# Side-chain swaps in an antibody Fv against ThiS

The target, thiamine biosynthesis protein ThiS from Chloroflexota: MISLKVNGKIQEIQEGKTIYELIIGYGLTTKYLAVAHNGEIIDSNQFNTITLSDGDNLEIVQPVGGG

The starting Fv: VH: QVQLVQSGAEVKKPGSSVKVSCKASGGSISDYYISWVRQAPGQGLEWMGWIFSPIALENYAQKFQGRVIITADESSNTAYMELNSLKSEDTAVYYCAKIMEIPPDENSEQYVRVLDIWGQGTMVTVSS VL: DIVLTQTPLSLPVSLGDQASISCRSSQSLVDDDGNTLLHWYLQKPGQSPKLLIYKVSNRFSGVPDRFSGSGSGTDFTLKISRVEAEDLGVYFCSQLGYSGHPTFGAGTKLELK

The two are predicted to dock like this:
Amino acid sequence: MISLKVNGKIQEIQEGKTIYELIIGYGLTTKYLAVAHNGEIIDSNQFNTITLSDGDNLEIVQPVGGG
Amino acid sequence: QVQLVQSGAEVKKPGSSVKVSCKASGGSISDYYISWVRQAPGQGLEWMGWIFSPIALENYAQKFQGRVIITADESSNTAYMELNSLKSEDTAVYYCAKIMEIPPDENSEQYVRVLDIWGQGTMVTVSS
Amino acid sequence: DIVLTQTPLSLPVSLGDQASISCRSSQSLVDDDGNTLLHWYLQKPGQSPKLLIYKVSNRFSGVPDRFSGSGSGTDFTLKISRVEAEDLGVYFCSQLGYSGHPTFGAGTKLELK
């Protein structure tokens, strides 16, 4: 188990999970999400290549504008 | 089945704030987006915002940005909507509602969202 | 924002009548997977809205089969084959997919003549 922040909230997850696997684990899709990992904007095609580490900081938003 | 029960009616003065609660039973608010929708007397429905509480994934309608704060307390299974700087035009019934995600069929990867369970509504009257 | 225009705004009926309510969208409601993201809600007098039909034509659980939805792209219709007293209220069309935020038509009040 590792501990990280998502939008300022502490989350505990299994080691070795990617950003993609975290998002899917909440029952969300990666479509229409914007993610910053430790302050760096992550392209959606990288979500499944970045493994989460203890102490990581994620910002996840879902823009709701005109599409 | 999930049920949403809201706090009672409120009468407020212009410039004040109101905080409406929405308590879930029969399920956990951490499993769903909780949405807030209002209805001014004799008018239609207006979306205000929603929250997915486990990761504080929040969205607000642009009209309410800066005046509305949507929160959730998972330990009490209760969502909240706070509206600040109240004006007379904020007089309305305020509803919380749960998002239901309709799964894709075997040829689709995309969920569709609907508001399947609504609270009973909370009348907020803003008058001097 | 996607604008939904309902007609009529008021629909006087007698019990047993057929009723038809139109909803027109400012843009296509078809998503990339071919789903059409138009839904219908009923708000009975003194009650909160309740989901009636999702994705154009799918009746939600417990909704009688006298309710049917149809349409495509931007033009949608809700029909009630035989209006009953419990069907009176305000009908809203709404759009919502997985992205974006919900918008609603102004409502159609189904009322007795």
């Amino acid at each position: 188990m590792i501990s990280l922040k998502v939008n300022g909230k502490i989350q505990e997850i299994q080691e070795g999970k990617t950003i993609y696997e975290l998002i899917i684990g909440y029952g969300l899709t990666t479509k229409y999400l914007a993610v910053a990992h430790n302050g760096e904007i992550i392209d959606s095609n990288q979500f499944n290549t970045i493994t989460l580490s203890d102490g990581d900081n994620l910002e996840i938003v879902q823009p709701v504008g005109g599409g | 089945q999930v049920q949403l029960v809201q706090s009672g009616a409120e009468v407020k003065k212009p410039g004040s704030s109101v905080k409406v609660s929405c308590k879930a039973s029969g399920g956990s608010i951490s499993d769903y987006y909780i949405s807030w929708v209002r209805q001014a007397p004799g008018q239609g429905l207006e979306w205000m915002g929603w929250i997915f509480s486990p990761i504080a994934l929040e969205n607000y309608a642009q009209k309410f940005q800066g005046r509305v704060i949507i929160t959730a307390d998972e330990s009490s299974n209760t969502a909240y909507m706070e509206l600040n700087s109240l004006k007379s035009e904020d007089t309305a019934v305020y509803y919380c509602a749960k998002i239901m995600e309709i799964p894709p069929d075997e040829n689709s990867e995309q969920y569709v969202r609907v508001l399947d369970i609504w609270g009973q509504g909370t009348m907020v009257t803003v008058s001097s | 924002d996607i604008v939904l225009t309902q007609t009529p705004l008021s629909l006087p009926v007698s019990l047993g009548d057929q009723a038809s309510i139109s909803c027109r969208s400012s843009q296509s409601l078809v998503d990339d997977d071919g789903n059409t993201l138009l839904h219908w809600y009923l708000q009975k007098p003194g009650q909160s809205p309740k989901l009636l039909i999702y994705k154009v034509s799918n009746r939600f659980s417990g909704v009688p089969d006298r309710f049917s939805g149809s349409g495509s792209g931007t033009d949608f219709t809700l029909k009630i084959s035989r209006v009953e007293a419990e069907d009176l209220g305000v009908y809203f069309c709404s759009q919502l997919g997985y992205s974006g935020h919900p918008t609603f038509g102004a409502g159609t009040k189904l009322e007795l003549k």

In the starting model, heavy CDR-H2 lay against target V6, Y26, L28 and V61, with K9 nearby. Light CDR-L3 reached target Y32 and the start of the glycine-rich tail, Q62 to G67.

Every structure and binding verdict here came from computation, not measurement. Numbering is sequential along each chain, and residues not marked heavy or light are the target's. Each variant was compared with the parent sequence, the best design up to then.

## 1. Light H101P

Taken alone, the light H101P variant was predicted to bind less tightly than the parent sequence. The histidine had hydrogen-bonded to the V64 backbone. Proline cannot donate that bond, which may explain why no reliable pose emerged.

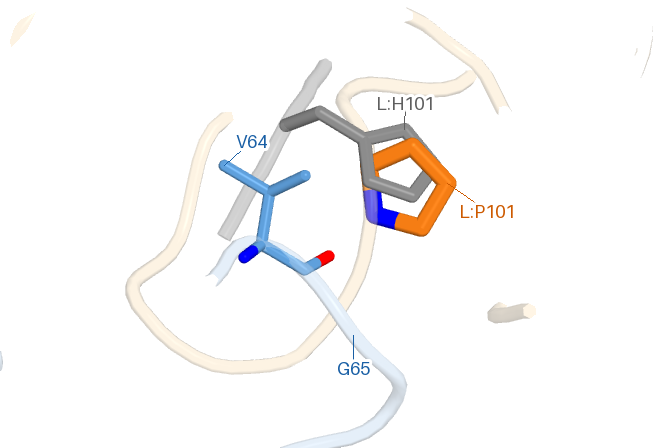
Light H101P laid onto the parent pose near V64 and G65, with the old side chain gray, the new one orange and target residues blue. Only one of the repeated predictions is pictured each time, with dashes for its possible hydrogen bonds; the text goes by what most predictions agree on, which may be fewer bonds.

## 2. Heavy L57G and R113K

It would seem that heavy L57G with R113K left predicted affinity far lower. Heavy L57 had packed against V61, while heavy R113 only grazed Q62. The complex could not be modelled confidently. Removing a hydrophobic side chain was a plausible cause, but neither swap was isolated.

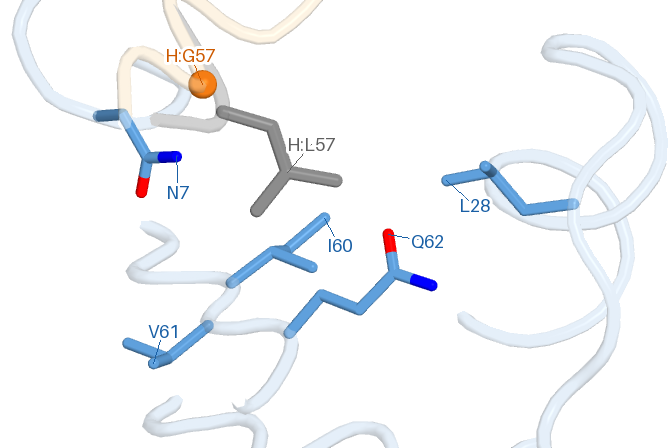
Heavy L57G near L28, V61 and Q62.

## 3. Heavy S53P

There was reason to expect that heavy S53P made binding neither stronger nor weaker. The backbone hydrogen bond to K9 survived, suggesting that the serine hydroxyl contributed little. The parent sequence stayed.

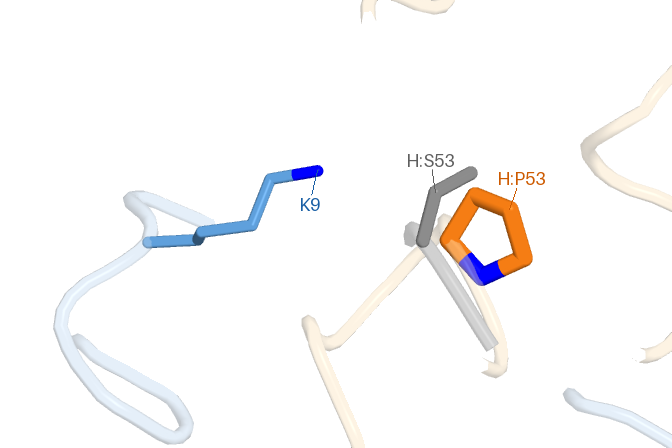
Heavy S53P beside K9.

## 4. Heavy F52L and L57I

With this pair, the Fv was expected to bind less tightly than the parent sequence. Heavy F52 had rested on Y26 and L28, and heavy L57 on V61. Both replacements were hydrophobic, yet the pose became uncertain, hinting that shape mattered at one or both positions.

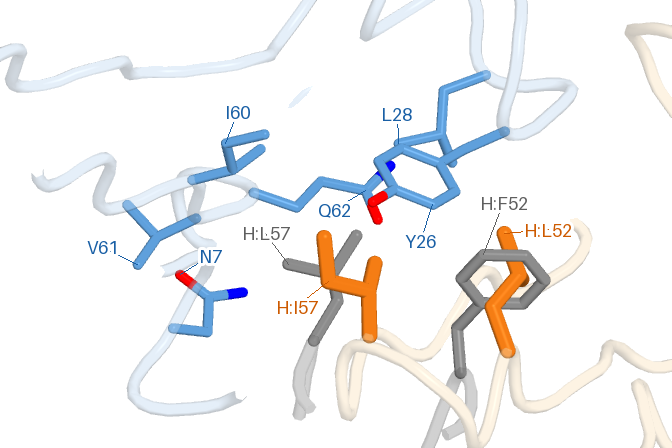
Heavy F52L and L57I near Y26, L28 and V61.

## 5. Light S99T

Light S99T seemed to leave predicted affinity where it was. Threonine lay against Y32 as serine had, and light Q95 picked up contact with G67. The extra methyl was apparently tolerated, but it was not kept.

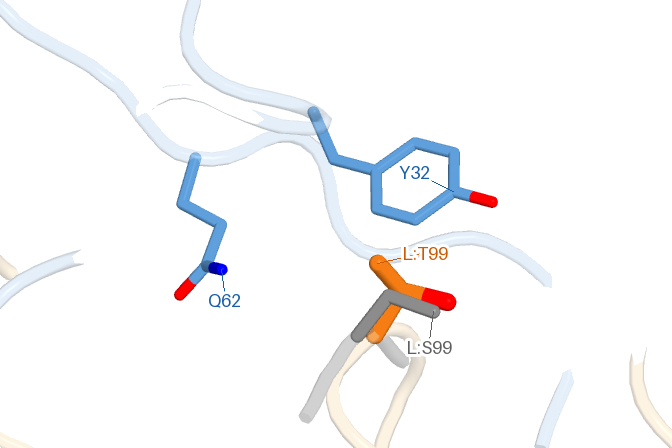
Light S99T near Y32 and Q62.

## 6. Heavy F52Y

There was reason to expect weaker binding from heavy F52Y. Phenylalanine had packed against Y26 and L28, whereas tyrosine gave no dependable pose. Its hydroxyl may have been too bulky or polar for that patch.

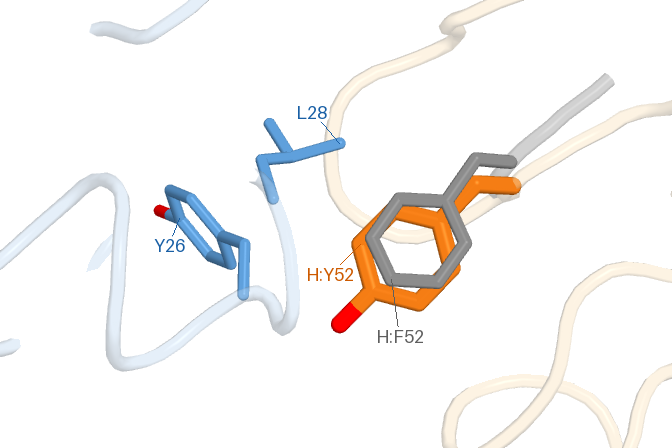
Heavy F52Y near Y26 and L28.

## 7. Heavy S53D and light G100S

This variant was predicted to bind more tightly, and it became the parent sequence. Heavy D53 kept the backbone bond to K9 and formed a salt bridge with it, while heavy E74 lost its own. Light G100 had only brushed V64, but the serine packed against G67.

New hydrogen bonds joined heavy R113 to Q62, light S99 to G65 and light D1 to G67, though light Y98 lost one to T29. Either swap could have driven the gain.

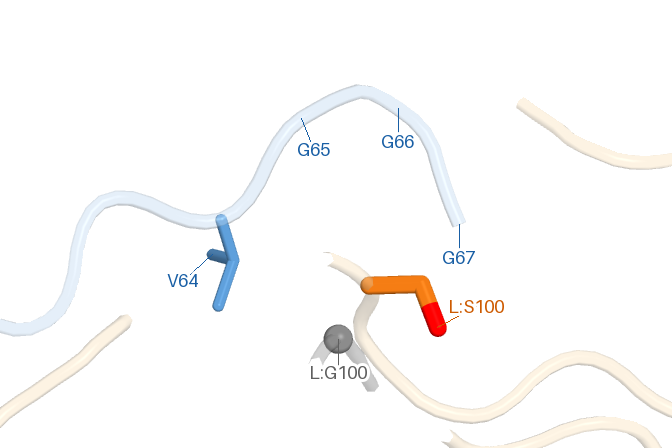
Light G100S beside V64 through G67.

## 8. Heavy R113N and light S99D

These swaps appeared to leave predicted affinity lower. The shorter heavy N113 lost arginine's hydrogen bond to Q62 and made no lasting contact. Light D99 kept the backbone bond to G65 and packed against Y32. Lost reach was one possible cause, the new negative charge another.

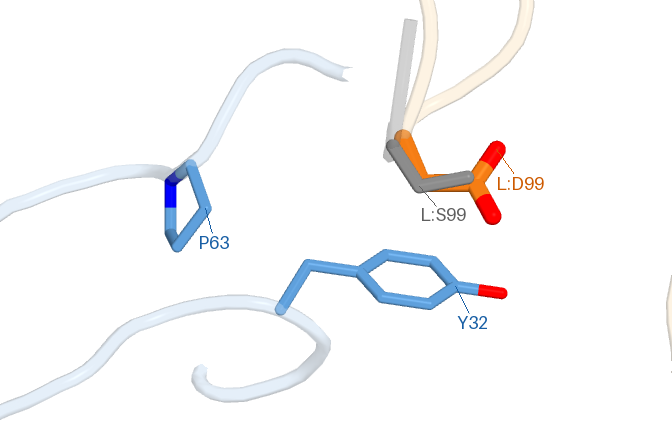
Light S99D near Y32 and P63.

## 9. Heavy A56D and light Y98F

There was reason to expect much weaker binding from this pair. Heavy A56 had sat at the edge of N7 and K9, while light Y98 packed against T29 and Y32. No trustworthy pose remained to show whether the added carboxylate or the missing hydroxyl was responsible.

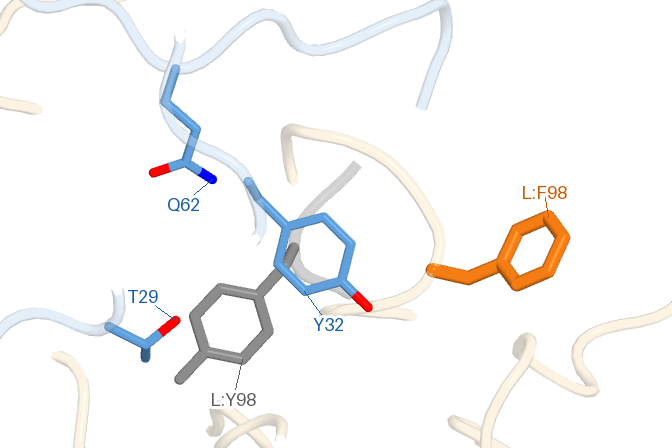
Light Y98F laid onto the parent pose near T29, Y32 and Q62.

## 10. Heavy F52I and D53E

This variant was computed to bind far less tightly than the parent sequence. It removed the ring lying on Y26 and L28 and lengthened the acid paired with K9. The model settled on no clear pose, so retaining hydrophobicity and charge was apparently not enough.

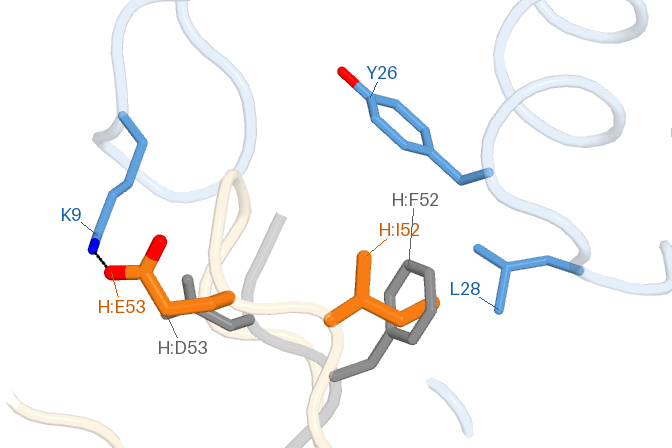
Heavy F52I and D53E near K9, Y26 and L28.

## 11. Heavy Y33F and light L96N

It would seem that these swaps left predicted affinity higher, and both were carried forward. Heavy F33 still packed against L28 but gave up tyrosine's hydrogen bond to Q62. Light L96 had made no consistent contact, whereas asparagine bonded to the G67 backbone through both its side chain and its main chain.

Light D1 and I2 released G67, and heavy W50 engaged Q62 and G65. An amide suits exposed backbone, though the credit could not be divided between the swaps.

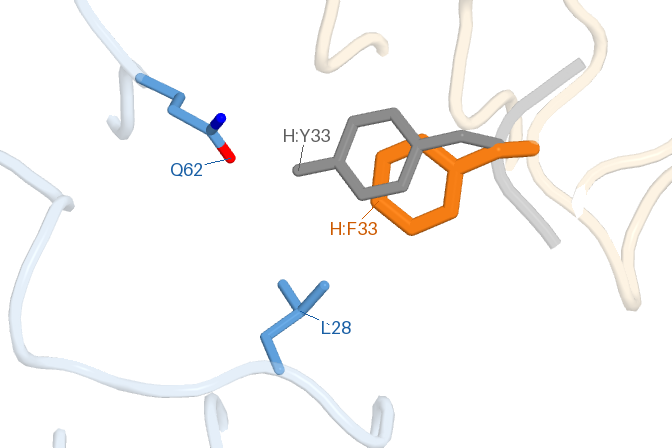
Heavy Y33F near L28 and Q62.

## 12. Heavy P54R and I55P

There was reason to expect that this pair made binding much weaker. Both original residues had packed against Y26, with heavy I55 also touching V6, and their backbones had bonded to Q11 and N7 respectively. The pose became unreliable, perhaps because a charge or a relocated proline disturbed this hydrophobic loop tip.

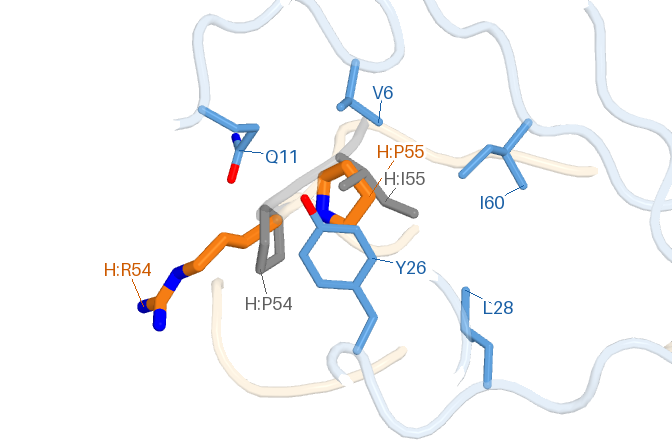
Heavy P54R and I55P near V6, Q11 and Y26.

## 13. Heavy F52P and light G97D

This combination was expected to bind far less tightly. Heavy F52 had lain against Y26, and light G97 had skimmed G66 and G67. No convincing pose was found. Losing the ring again was a likely factor, although aspartate might also have crowded the tail.

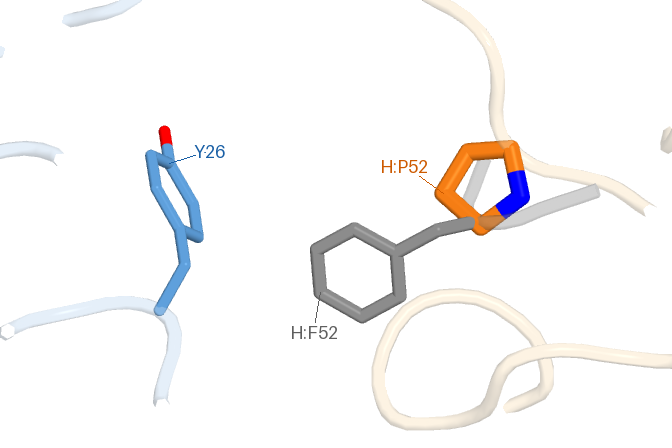
Heavy F52P laid onto the parent pose beside Y26.

## 14. Heavy P54I

Heavy P54I seemed to leave predicted affinity higher, giving a new parent sequence. Like proline, isoleucine packed against Y26 and made a backbone bond to Q11. Farther away, heavy Q110 and Y111 engaged T29 and heavy R113 bonded to G66, while light D32 lost its salt bridge to K31. The unchanged local contacts did not explain the gain, but a freer backbone may have let the Fv settle differently.

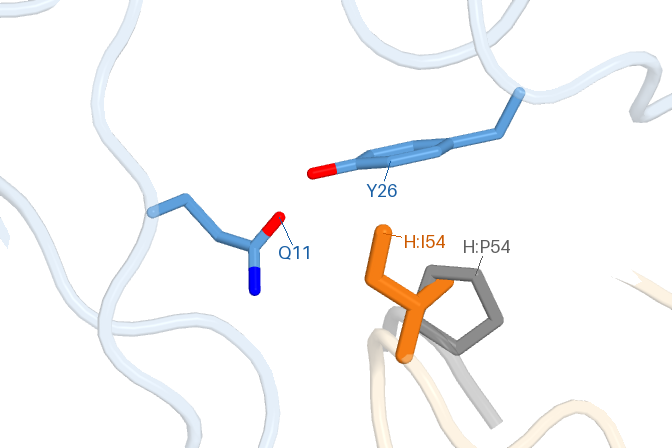
Heavy P54I near Q11 and Y26.

## 15. Light Y98Q

There was reason to expect much weaker binding from light Y98Q. Tyrosine had hydrogen-bonded to T29 and packed against T29, Y32, Q62, G66 and G67. Glutamine only grazed Y32, and heavy W47, W50 and I54 also lost contacts. The broad ring had probably steadied the whole interface.

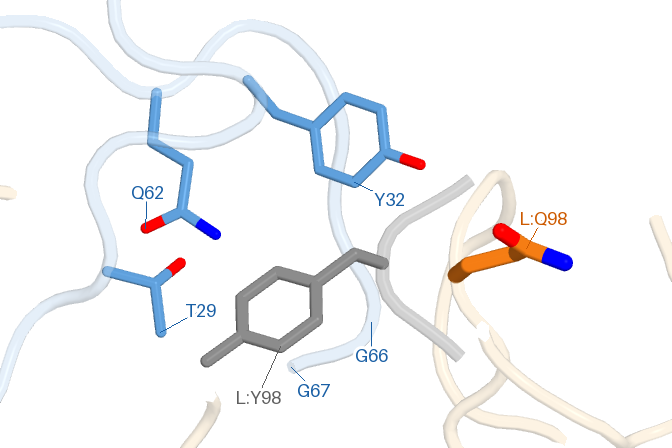
Light Y98Q among T29, Y32, Q62, G66 and G67.

## 16. Heavy D53G and I55V

This variant was predicted to bind far less tightly than the parent sequence. Glycine lost both the salt bridge and the backbone bond to K9, while valine retained isoleucine's contacts with V6, N7 and Y26. That pointed toward heavy D53G, without isolating it.

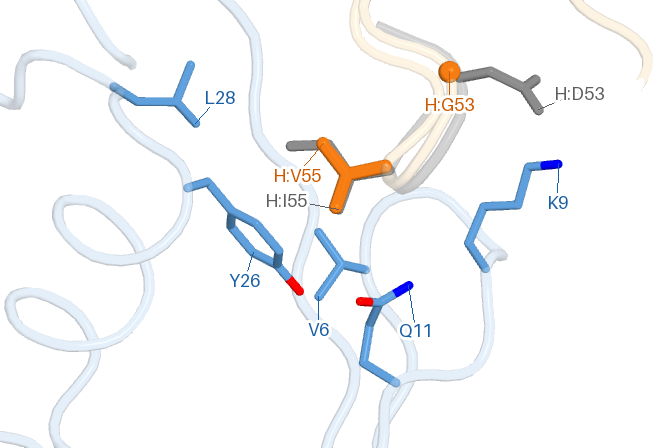
Heavy D53G and I55V near V6, K9 and Y26.

## The final design and the target's preferences

Variant 14 was best overall, with much stronger predicted binding than the start and a confidently modelled interface. It carried heavy Y33F, S53D and P54I, plus light L96N and G100S.

Its sequence: VH: QVQLVQSGAEVKKPGSSVKVSCKASGGSISDYFISWVRQAPGQGLEWMGWIFDIIALENYAQKFQGRVIITADESSNTAYMELNSLKSEDTAVYYCAKIMEIPPDENSEQYVRVLDIWGQGTMVTVSS VL: DIVLTQTPLSLPVSLGDQASISCRSSQSLVDDDGNTLLHWYLQKPGQSPKLLIYKVSNRFSGVPDRFSGSGSGTDFTLKISRVEAEDLGVYFCSQNGYSSHPTFGAGTKLELK

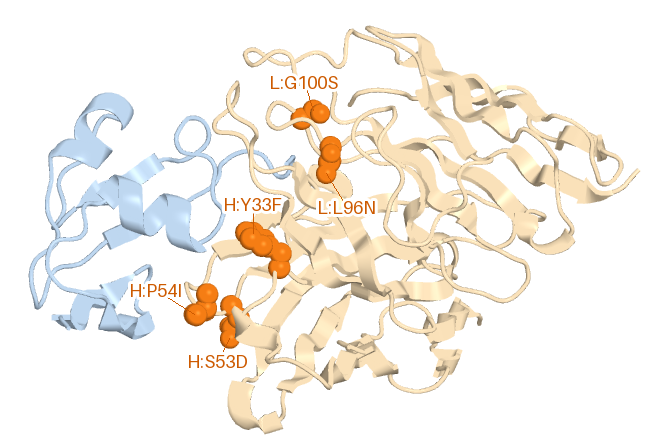
The final complex, with the target pale blue, the binder pale orange and changed side chains as orange spheres.

The predictions favored hydrophobic cover over V6, Y26, L28 and V61: phenylalanine at heavy 33 and 52, isoleucine at heavy 54 and 55, and leucine at heavy 57. K9 was best served by aspartate at heavy 53. Around T29, Y32 and the tail, they favored tyrosine at light 98, with asparagine at light 96, serine at light 100 and arginine at heavy 113 bonding to exposed backbone. Single swaps directly supported only heavy F52, heavy I54, light Y98 and light H101, so the other preferences were less certain.

The models argued against replacing heavy F52, even with tyrosine, against proline at light 101, and against losing the ring at light 98. More tentatively, they disfavored glycine at heavy 53 or 57 and new charges at heavy 54 or 56.